# Changing a nanobody against a Mucor YCII-related protein

A leucine lies midway along a helix of this target, a YCII-related domain-containing protein from Mucor, with charged side chains on either side and short strands nearby. The binder is a nanobody, numbered sequentially along its chain rather than by an antibody scheme. Nothing here is measured in a laboratory: every structure and every effect is a computed prediction.

Target sequence: MTDKHHFMVVLHDYTDSGALDRRLSVRDKHLQGALKAESEGNLLVGGAILDNHESSKMKGSVLLLAAKSIEEIDDMIIQDPYYKAKVWEKWEVYPIKW

Starting nanobody: QVQLVESGGGLVQAGGSLRLSCTASGYTLSDGPTAWYRQAPGKERELVAAILSADFPFYADSVKGRFTISRDNTKNTVSLQMDSLKPEDTAVYYCNARDTDYFSVGSYKFWGQGTQVTVSS

Computed backbone of the complex, before any changes:
């Protein structure tokens, strides 16, 4: 594990009226992948970004990942059910240390 | 106070079956994911199976097709049916529950004390 680094990824959902429905429709498949990644040590923290705490409508994701490079992170994202189902539109990757 | 109690472990011959149960008190298992992990001597704890909030199961490749996870919300119990057991399934099996679907540092994880499964050849 000597060549992995930590990254924070902020992912933004599409903003069309159907985006939340698409997110909910594939959420279990997404969470299956997240559980696997966590068990392998690659996902450290994951959660949903909300519009606010009253309505709690999901509009994105925040991930803390262990990966070798930003390219590896991009590859993980495009394989995710949320990318494939057009839930995630764009993302930002920040190298971190904690 | 939350407690997870595992049961159903034991000694079984290869090819046999066991059913593990995890019963929660002080916490409702349907509020978040419940998972079975196992740890063999000298190895790290590994995920075996999980059941998500919509009863969506996940299985490690090594147990797929042989193990079945299920939840009984009326008994607040998650079970792992283990069929076609192999000696490499020998391990201490742990129940793990979470208070949310999120995999965050701030969410609570609850662990049982474990139940031994030994599969003889």
């Amino acid at each position: 594990m000597t060549d992995k680094h930590h990254f924070m990824v902020v992912l933004h959902d599409y903003t069309d009226s159907g985006a939340l429905d698409r997110r909910l429709s594939v959420r279990d498949k997404h969470l299956q992948g997240a559980l696997k990644a966590e068990s392998e040590g690659n996902l450290l923290v994951g959660g949903a970004i909300l519009d606010n705490h009253e309505s709690s409508k999901m509009k994105g994701s925040v991930l803390l990942l262990a990966a070798k490079s930003i390219e590896e992170i991009d590859d993980m994202i495009i394989q995710d059910p949320y990318y494939k189902a057009k839930v995630w539109e764009k993302w930002e990757v920040y190298p971190i240390k904690w | 106070q939350v407690q997870l109690v595992e049961s159903g472990g034991g000694l079984v011959q290869a090819g046999g079956s066991l059913r593990l149960s995890c019963t929660a008190s002080g916490y409702t298992l349907s509020d978040g994911p419940t998972a079975w992990y196992r740890q063999a001597p000298g190895k790290e704890r590994e995920l075996v199976a999980a059941i998500l909030s919509a009863d969506f199961p996940f299985y490690a490749d090594s147990v797929k097709g042989r193990f079945t996870i299920s939840r009984d919300n009326t008994k607040n119990t998650v079970s792992l049916q283990m069929d076609s057991l192999k000696p490499e399934d020998t391990a201490v099996y742990y129940c793990n529950a979470r208070d949310t679907d999120y995999f965050s540092v701030g969410s609570y994880k609850f662990w049982g004390q474990g139940t031994q499964v030994t599969v003889s050849s």

Each round makes its changes to the best design so far and is compared with it.

## p.Ala50Tyr + p.Ser53Arg

Q: Could you tell me whether p.Ala50Tyr + p.Ser53Arg improves affinity?

A: No, predicted affinity drops. In the binder's CDR2, Ala50 only grazes target Leu35, and Ser53 target Arg27. With both enlarged, no reliable pose emerges. Crowding or repulsion between arginines could be responsible, but the two changes cannot be separated. Neither is kept.

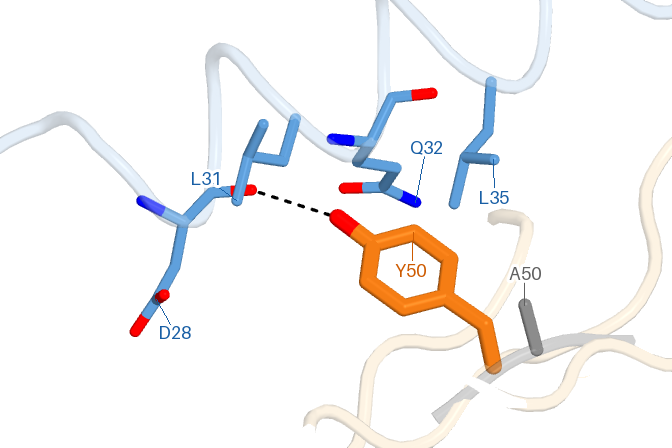
The p.Ala50Tyr site, with the old side chain gray, the new one orange, and target Asp28, Leu31, Gln32 and Leu35 blue. Here and below, any dashes link polar atoms that lie close in one sampled model; only those that persist from model to model count as bonds in the text.

## p.Pro33Ile

Q: True or false: p.Pro33Ile boosts affinity.

A: True, predicted affinity goes up, and the change is kept. Pro33 in CDR1 has no lasting target contact, whereas isoleucine just reaches target Leu35, a suitably hydrophobic partner. Binder Pro57 also gains a backbone hydrogen bond to target Gln32, so some benefit may be indirect.

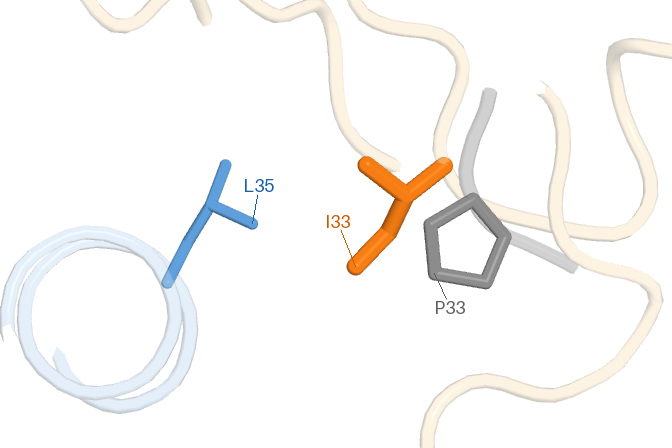
The p.Pro33Ile change beside target Leu35.

## p.Thr100Trp

Q: Is binding lower or higher after p.Thr100Trp?

A: Neither; it is computed to be essentially the same. Thr100 in CDR3 makes no consistent contact, while tryptophan lies against target Arg27 and Leu31, and binder Ile33 settles onto target Leu35. However, binder Asp101 loses its packing on Arg27 and Leu31, and binder Tyr102 leaves target Gly47. The large ring seems merely to trade contacts, and threonine stays.

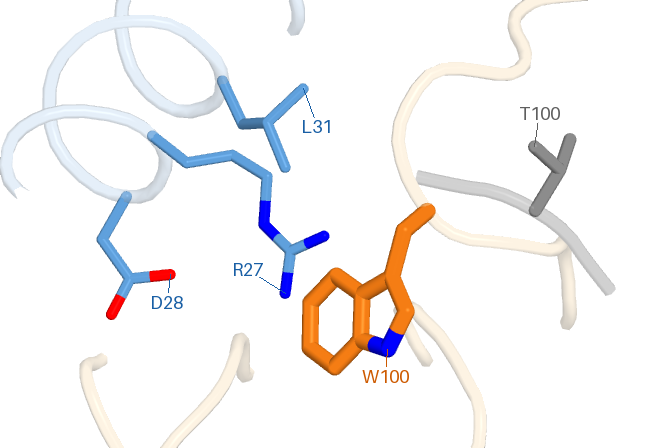
The p.Thr100Trp change near target Arg27, Asp28 and Leu31, with the old binder laid onto the new pose.

## p.Val105Ser

Q: Should I worry about what p.Val105Ser does to binding?

A: No, it is predicted to leave binding about level. Val105 in CDR3 rests on target Val45, while the smaller, polar serine only brushes target Leu44. Binder Thr100 gains a hydrogen bond to target Arg27, perhaps offsetting packing lost here and at binder Asp101 and Tyr102. Valine stays.

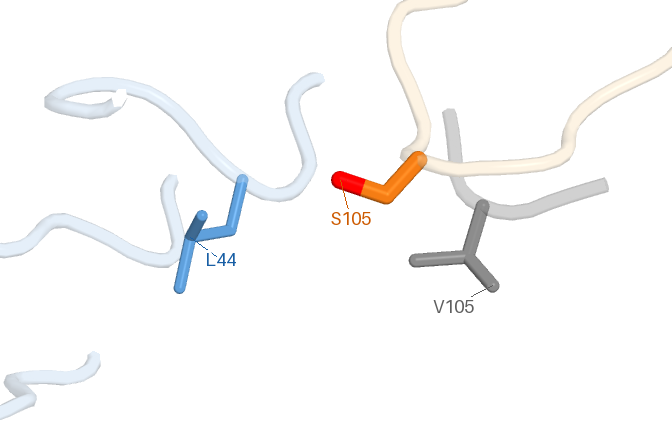
The p.Val105Ser change beside target Leu44, with the old binder superimposed on the new pose.

## p.Ala50Ile

Q: Does p.Ala50Ile give better affinity than the best design so far?

A: No, far poorer predicted affinity. Alanine at this CDR2 position lightly touches target Leu35, and isoleucine leaves no trustworthy pose. Together with the earlier tyrosine, this suggests there is little room here, even for a hydrophobic side chain. Alanine stays.

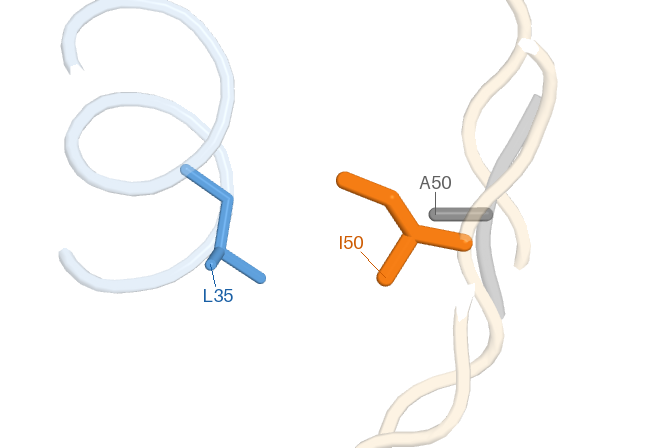
The p.Ala50Ile change beside target Leu35.

## p.Leu52Ile + p.Tyr102Thr

Q: In your opinion, does p.Leu52Ile + p.Tyr102Thr push affinity up or down?

A: Up, by prediction, and both are kept. In CDR2, Leu52 contacts only target Leu31, but isoleucine, branching closer to the backbone, meets Asp28, Leu31, Gln32 and Leu35. In CDR3, threonine gives up tyrosine's packing on target Gly47 and Ala48 and just skims Gly46.

Binder Thr100 now hydrogen-bonds to target Arg27 and touches Leu31, while binder Phe56 and Asp101 lose some packing. A closer fit to the helix is plausible, though neither change can claim the credit alone.

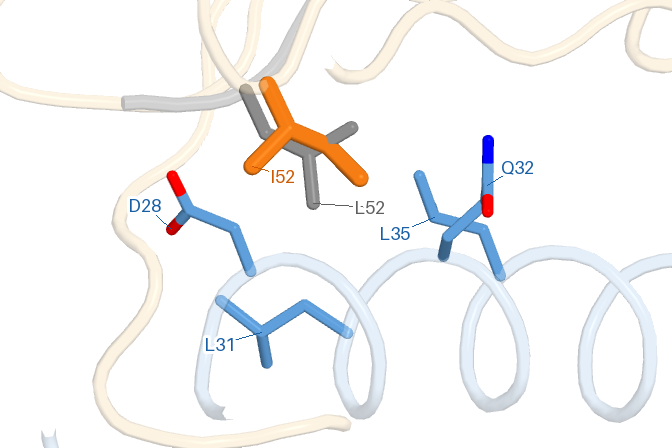
The p.Leu52Ile change among target Asp28, Leu31, Gln32 and Leu35.

## p.Phe58Pro

Q: Could you tell me whether p.Phe58Pro improves affinity?

A: No, predicted affinity drops sharply. Phe58 in CDR2 leans on target Lys36, and proline meets Gln32 instead. Binder Phe56 loses target Lys29, and binder Pro57 loses its backbone hydrogen bond to Gln32. A second consecutive proline may constrain the backbone awkwardly, and it is discarded.

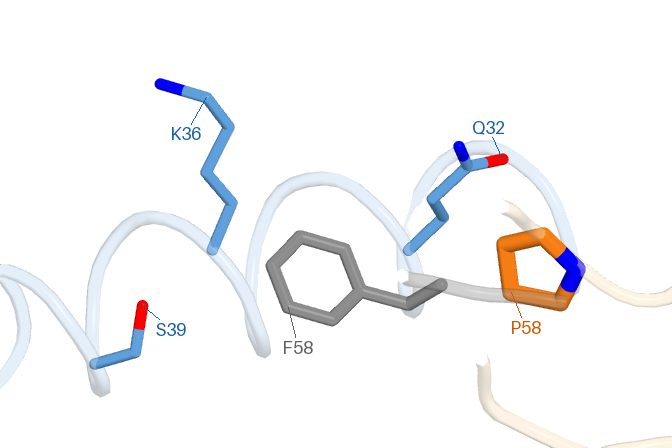
The p.Phe58Pro change near target Gln32, Lys36 and Ser39.

## p.Ile52Lys + p.Phe56Arg

Q: True or false: p.Ile52Lys + p.Phe56Arg boosts affinity.

A: False; predicted affinity falls steeply, and both CDR2 changes are dropped. Of isoleucine's helix contacts, lysine keeps only target Leu31, and it brings a positive charge close to target Arg27. Arginine retains phenylalanine's contact with target Asp28 but not Lys29.

The pose shifts, breaking hydrogen bonds from binder Ser53 and Pro57, although binder Lys109 gains a salt bridge to target Glu38. Repulsion and lost hydrophobic packing probably both contribute.

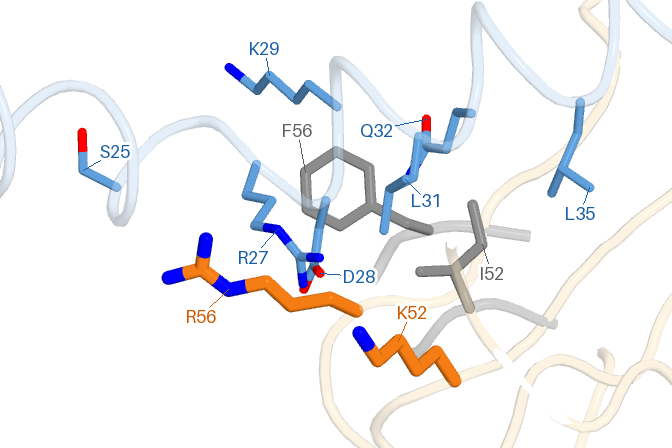
The p.Ile52Lys + p.Phe56Arg changes near target Arg27, Asp28, Lys29 and Leu31.

## p.Phe58Ser + p.Ser104Gly

Q: Is binding lower or higher after p.Phe58Ser + p.Ser104Gly?

A: Higher, as modelled, and both are carried forward. In CDR2, Ser58 exchanges the ring's contact with target Lys36 for packing and a hydrogen bond with Gln32, a bond proline's side chain cannot make. In CDR3, Ser104 only brushes target Leu44, whereas glycine makes a backbone hydrogen bond to Glu38.

Binder Phe56 and Arg98 gain packing, while Pro57 loses its hydrogen bond and Thr100 its contact with target Leu31. Either new bond, or both, could explain the gain.

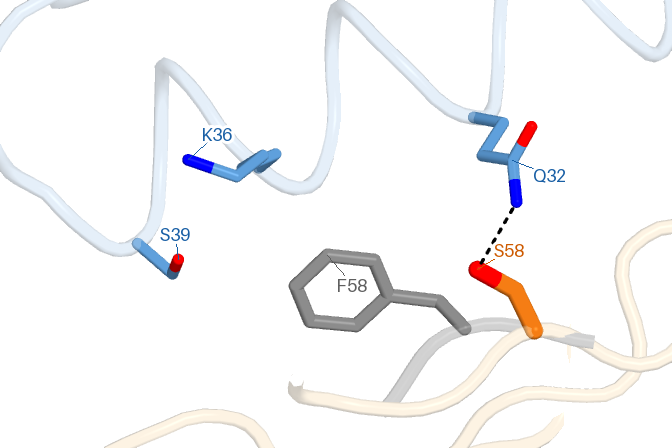
The p.Phe58Ser change near target Gln32, Lys36 and Ser39.

## p.Asp101Ser + p.Phe103Met

Q: Should I worry about what p.Asp101Ser + p.Phe103Met does to binding?

A: No, predicted binding is about unchanged. In CDR3, Ser101 gives up aspartate's salt bridge to target Arg27 and grazes Gly46 and Gly47. Phe103 fits among target Leu31, Ala34, Leu35, Glu38 and Leu43; methionine keeps only Leu43 and the backbone hydrogen bond to Gly46. The contacts do not explain why these losses cost so little. Neither change is kept.

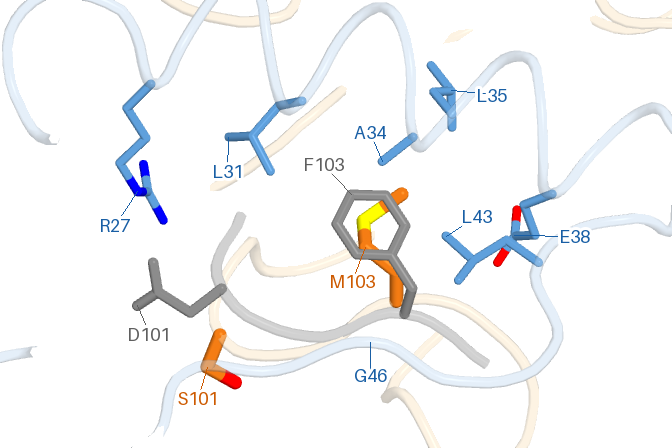
The p.Asp101Ser + p.Phe103Met changes near target Arg27, Leu35, Leu43 and Gly46.

## p.Phe103Leu + p.Gly104Leu

Q: Does p.Phe103Leu + p.Gly104Leu give better affinity than the best design so far?

A: No, poorer predicted affinity, so both CDR3 changes are dropped. Leu103 retains only target Leu31 from the ring's contacts and, unlike methionine, loses the backbone bond to Gly46. Leu104 loses glycine's bond to target Glu38 and skims Val45 and Gly46. The lost backbone bonds may matter more than the reduced packing.

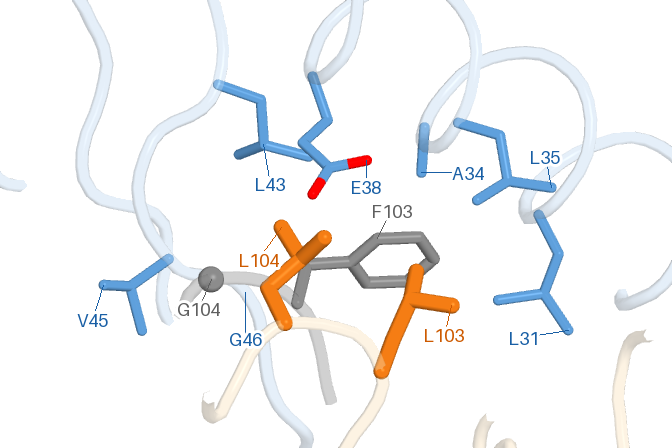
The p.Phe103Leu + p.Gly104Leu changes near target Leu31, Glu38, Val45 and Gly46.

## p.Gly104Ala + p.Tyr108Arg

Q: In your opinion, does p.Gly104Ala + p.Tyr108Arg push affinity up or down?

A: Down, by prediction, and neither stays. In CDR3, Ala104 makes its backbone bond to target Gly46 instead of Glu38. Tyr108 touches and hydrogen-bonds to Glu38, but arginine finds no stable partner despite its complementary charge. Binder Thr100 also loses a hydrogen bond to target Arg27. Even a methyl group at 104 may reshape the loop, though that change is not tested alone.

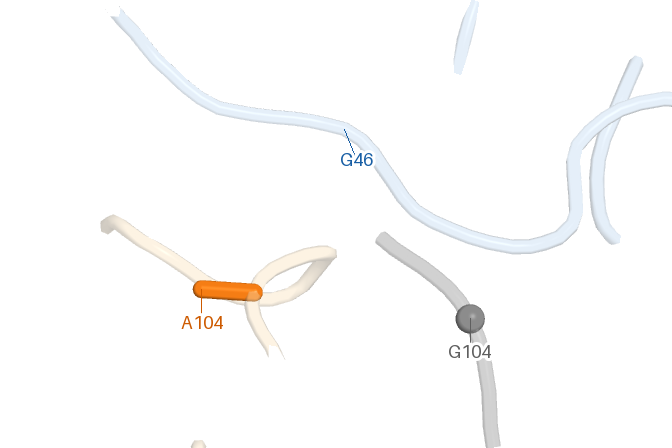
The p.Gly104Ala change beside target Gly46, with the old binder laid onto the new pose.

## p.Phe56Thr

Q: Could you tell me whether p.Phe56Thr improves affinity?

A: No, predicted affinity drops. Phe56 in CDR2 covers target Asp28, Lys29 and Gln32. Threonine adds a hydrogen bond to Asp28 but loses Lys29, and binder Ser58 loses its bond to Gln32. A broad ring seems to suit these polar side chains better than a small hydroxyl does, so phenylalanine stays.

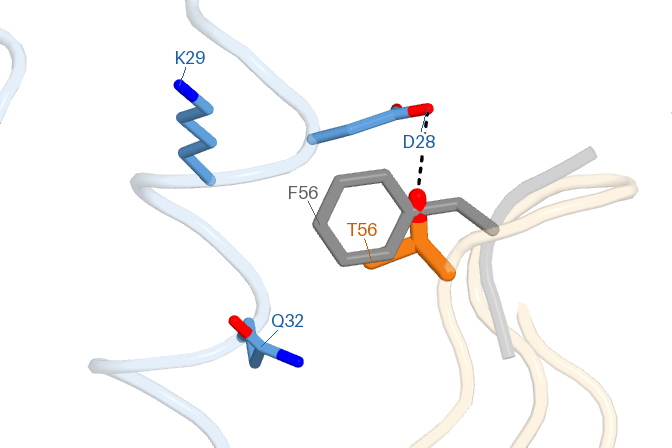
The p.Phe56Thr change beside target Asp28, Lys29 and Gln32.

## p.Ser53Thr + p.Gly104Arg

Q: True or false: p.Ser53Thr + p.Gly104Arg boosts affinity.

A: False; predicted affinity goes far down, and both are discarded. Ser53 in CDR2 hydrogen-bonds to target Asp28, which threonine merely rests against. In CDR3, Arg104 loses glycine's backbone bond to target Glu38 and only grazes Val45 and Gly46. Bulk at 104 again looks unwelcome, but either lost bond could contribute.

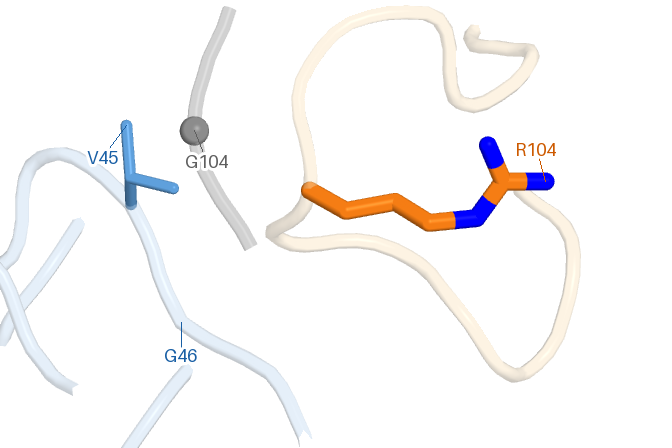
The p.Gly104Arg change near target Val45 and Gly46, with the old binder superimposed on the new pose.

## p.Ile33Leu + p.Asp101Pro

Q: Is binding lower or higher after p.Ile33Leu + p.Asp101Pro?

A: Lower, as modelled, so neither is kept. In CDR1, leucine loosens isoleucine's contact with target Leu35, which binder Ile52 and Arg98 also lose. In CDR3, proline replaces the salt bridge to target Arg27 with glancing contacts. Since that bridge is lost without net cost in the Ser101 design, proline's rigidity or the change at 33 seems a likelier cause.

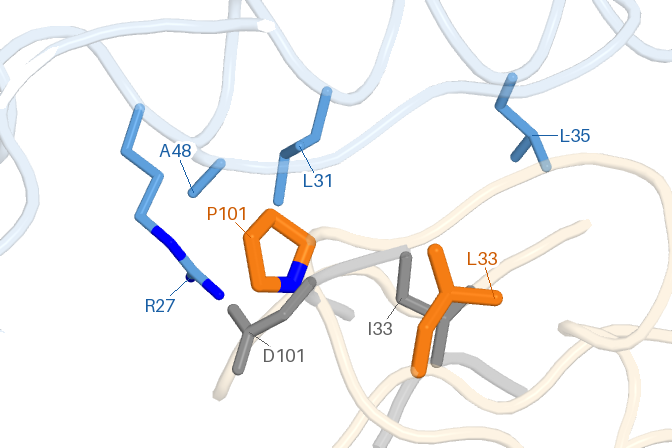
The p.Ile33Leu + p.Asp101Pro changes near target Arg27, Leu31, Leu35 and Ala48.

## p.Tyr108Leu

Q: Should I worry about what p.Tyr108Leu does to binding?

A: No, it is predicted to enhance binding, and it is kept. Leucine at this CDR3 position gives up tyrosine's packing and hydrogen bond with target Glu38 and has no regular target contact. Binder Thr100 regains target Leu31, while binder Ile33 and Ile52 lose their packing on Leu35. These contacts do not account for the improvement.

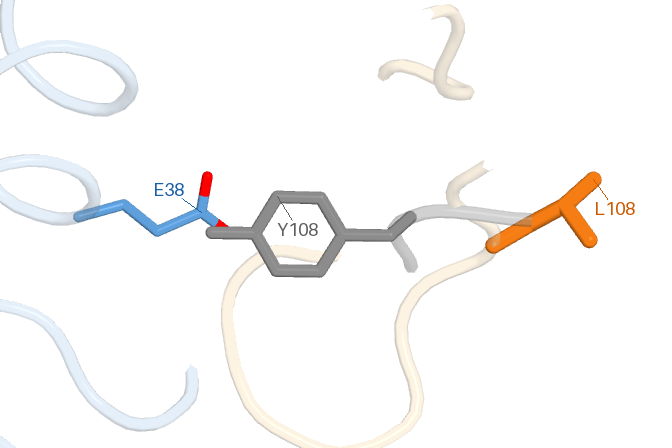
The p.Tyr108Leu change near target Glu38.

## The resulting design

The best design overall carries p.Pro33Ile + p.Leu52Ile + p.Phe58Ser + p.Tyr102Thr + p.Ser104Gly + p.Tyr108Leu. It is predicted to bind far better than the starting nanobody, with a confidently modelled interface.

Final nanobody: QVQLVESGGGLVQAGGSLRLSCTASGYTLSDGITAWYRQAPGKERELVAAIISADFPSYADSVKGRFTISRDNTKNTVSLQMDSLKPEDTAVYYCNARDTDTFGVGSLKFWGQGTQVTVSS

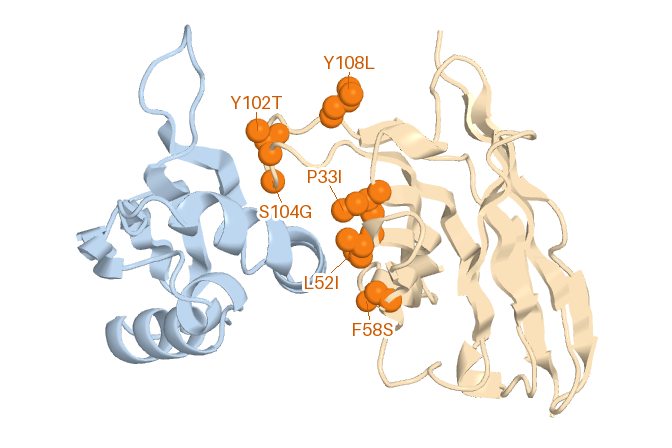
The whole final complex, with the target pale blue, the binder pale orange and side chains that differ from the start as orange spheres.

## What this target wants

Along the target helix, the predictions favor hydrophobic cover: binder Ile52 against Leu31, aromatic Phe56 over Asp28, Lys29 and Gln32, and framework Leu47 on Leu35. Isoleucine is preferred to proline at binder position 33. Small hydroxyl side chains at 53 and 58 bond to target Asp28 and Gln32.

In CDR3, the favored design places Phe103 between helix and strands, with backbone bonds from binder residues 103, 104 and 105 to target Gly46, Glu38 and Leu44. Binder Thr100 and Asp101 engage target Arg27, while Arg98 and Lys109 pair with target Glu38. Binder positions 100, 101, 103 and 105 tolerate some substitution, and 108 needs no target contact.

The predictions argue against bulk at binder position 50, proline at 58, threonine at 56 and positive charges at 52 and 56 together. They also lean toward keeping glycine at 104, although every change there comes paired with another.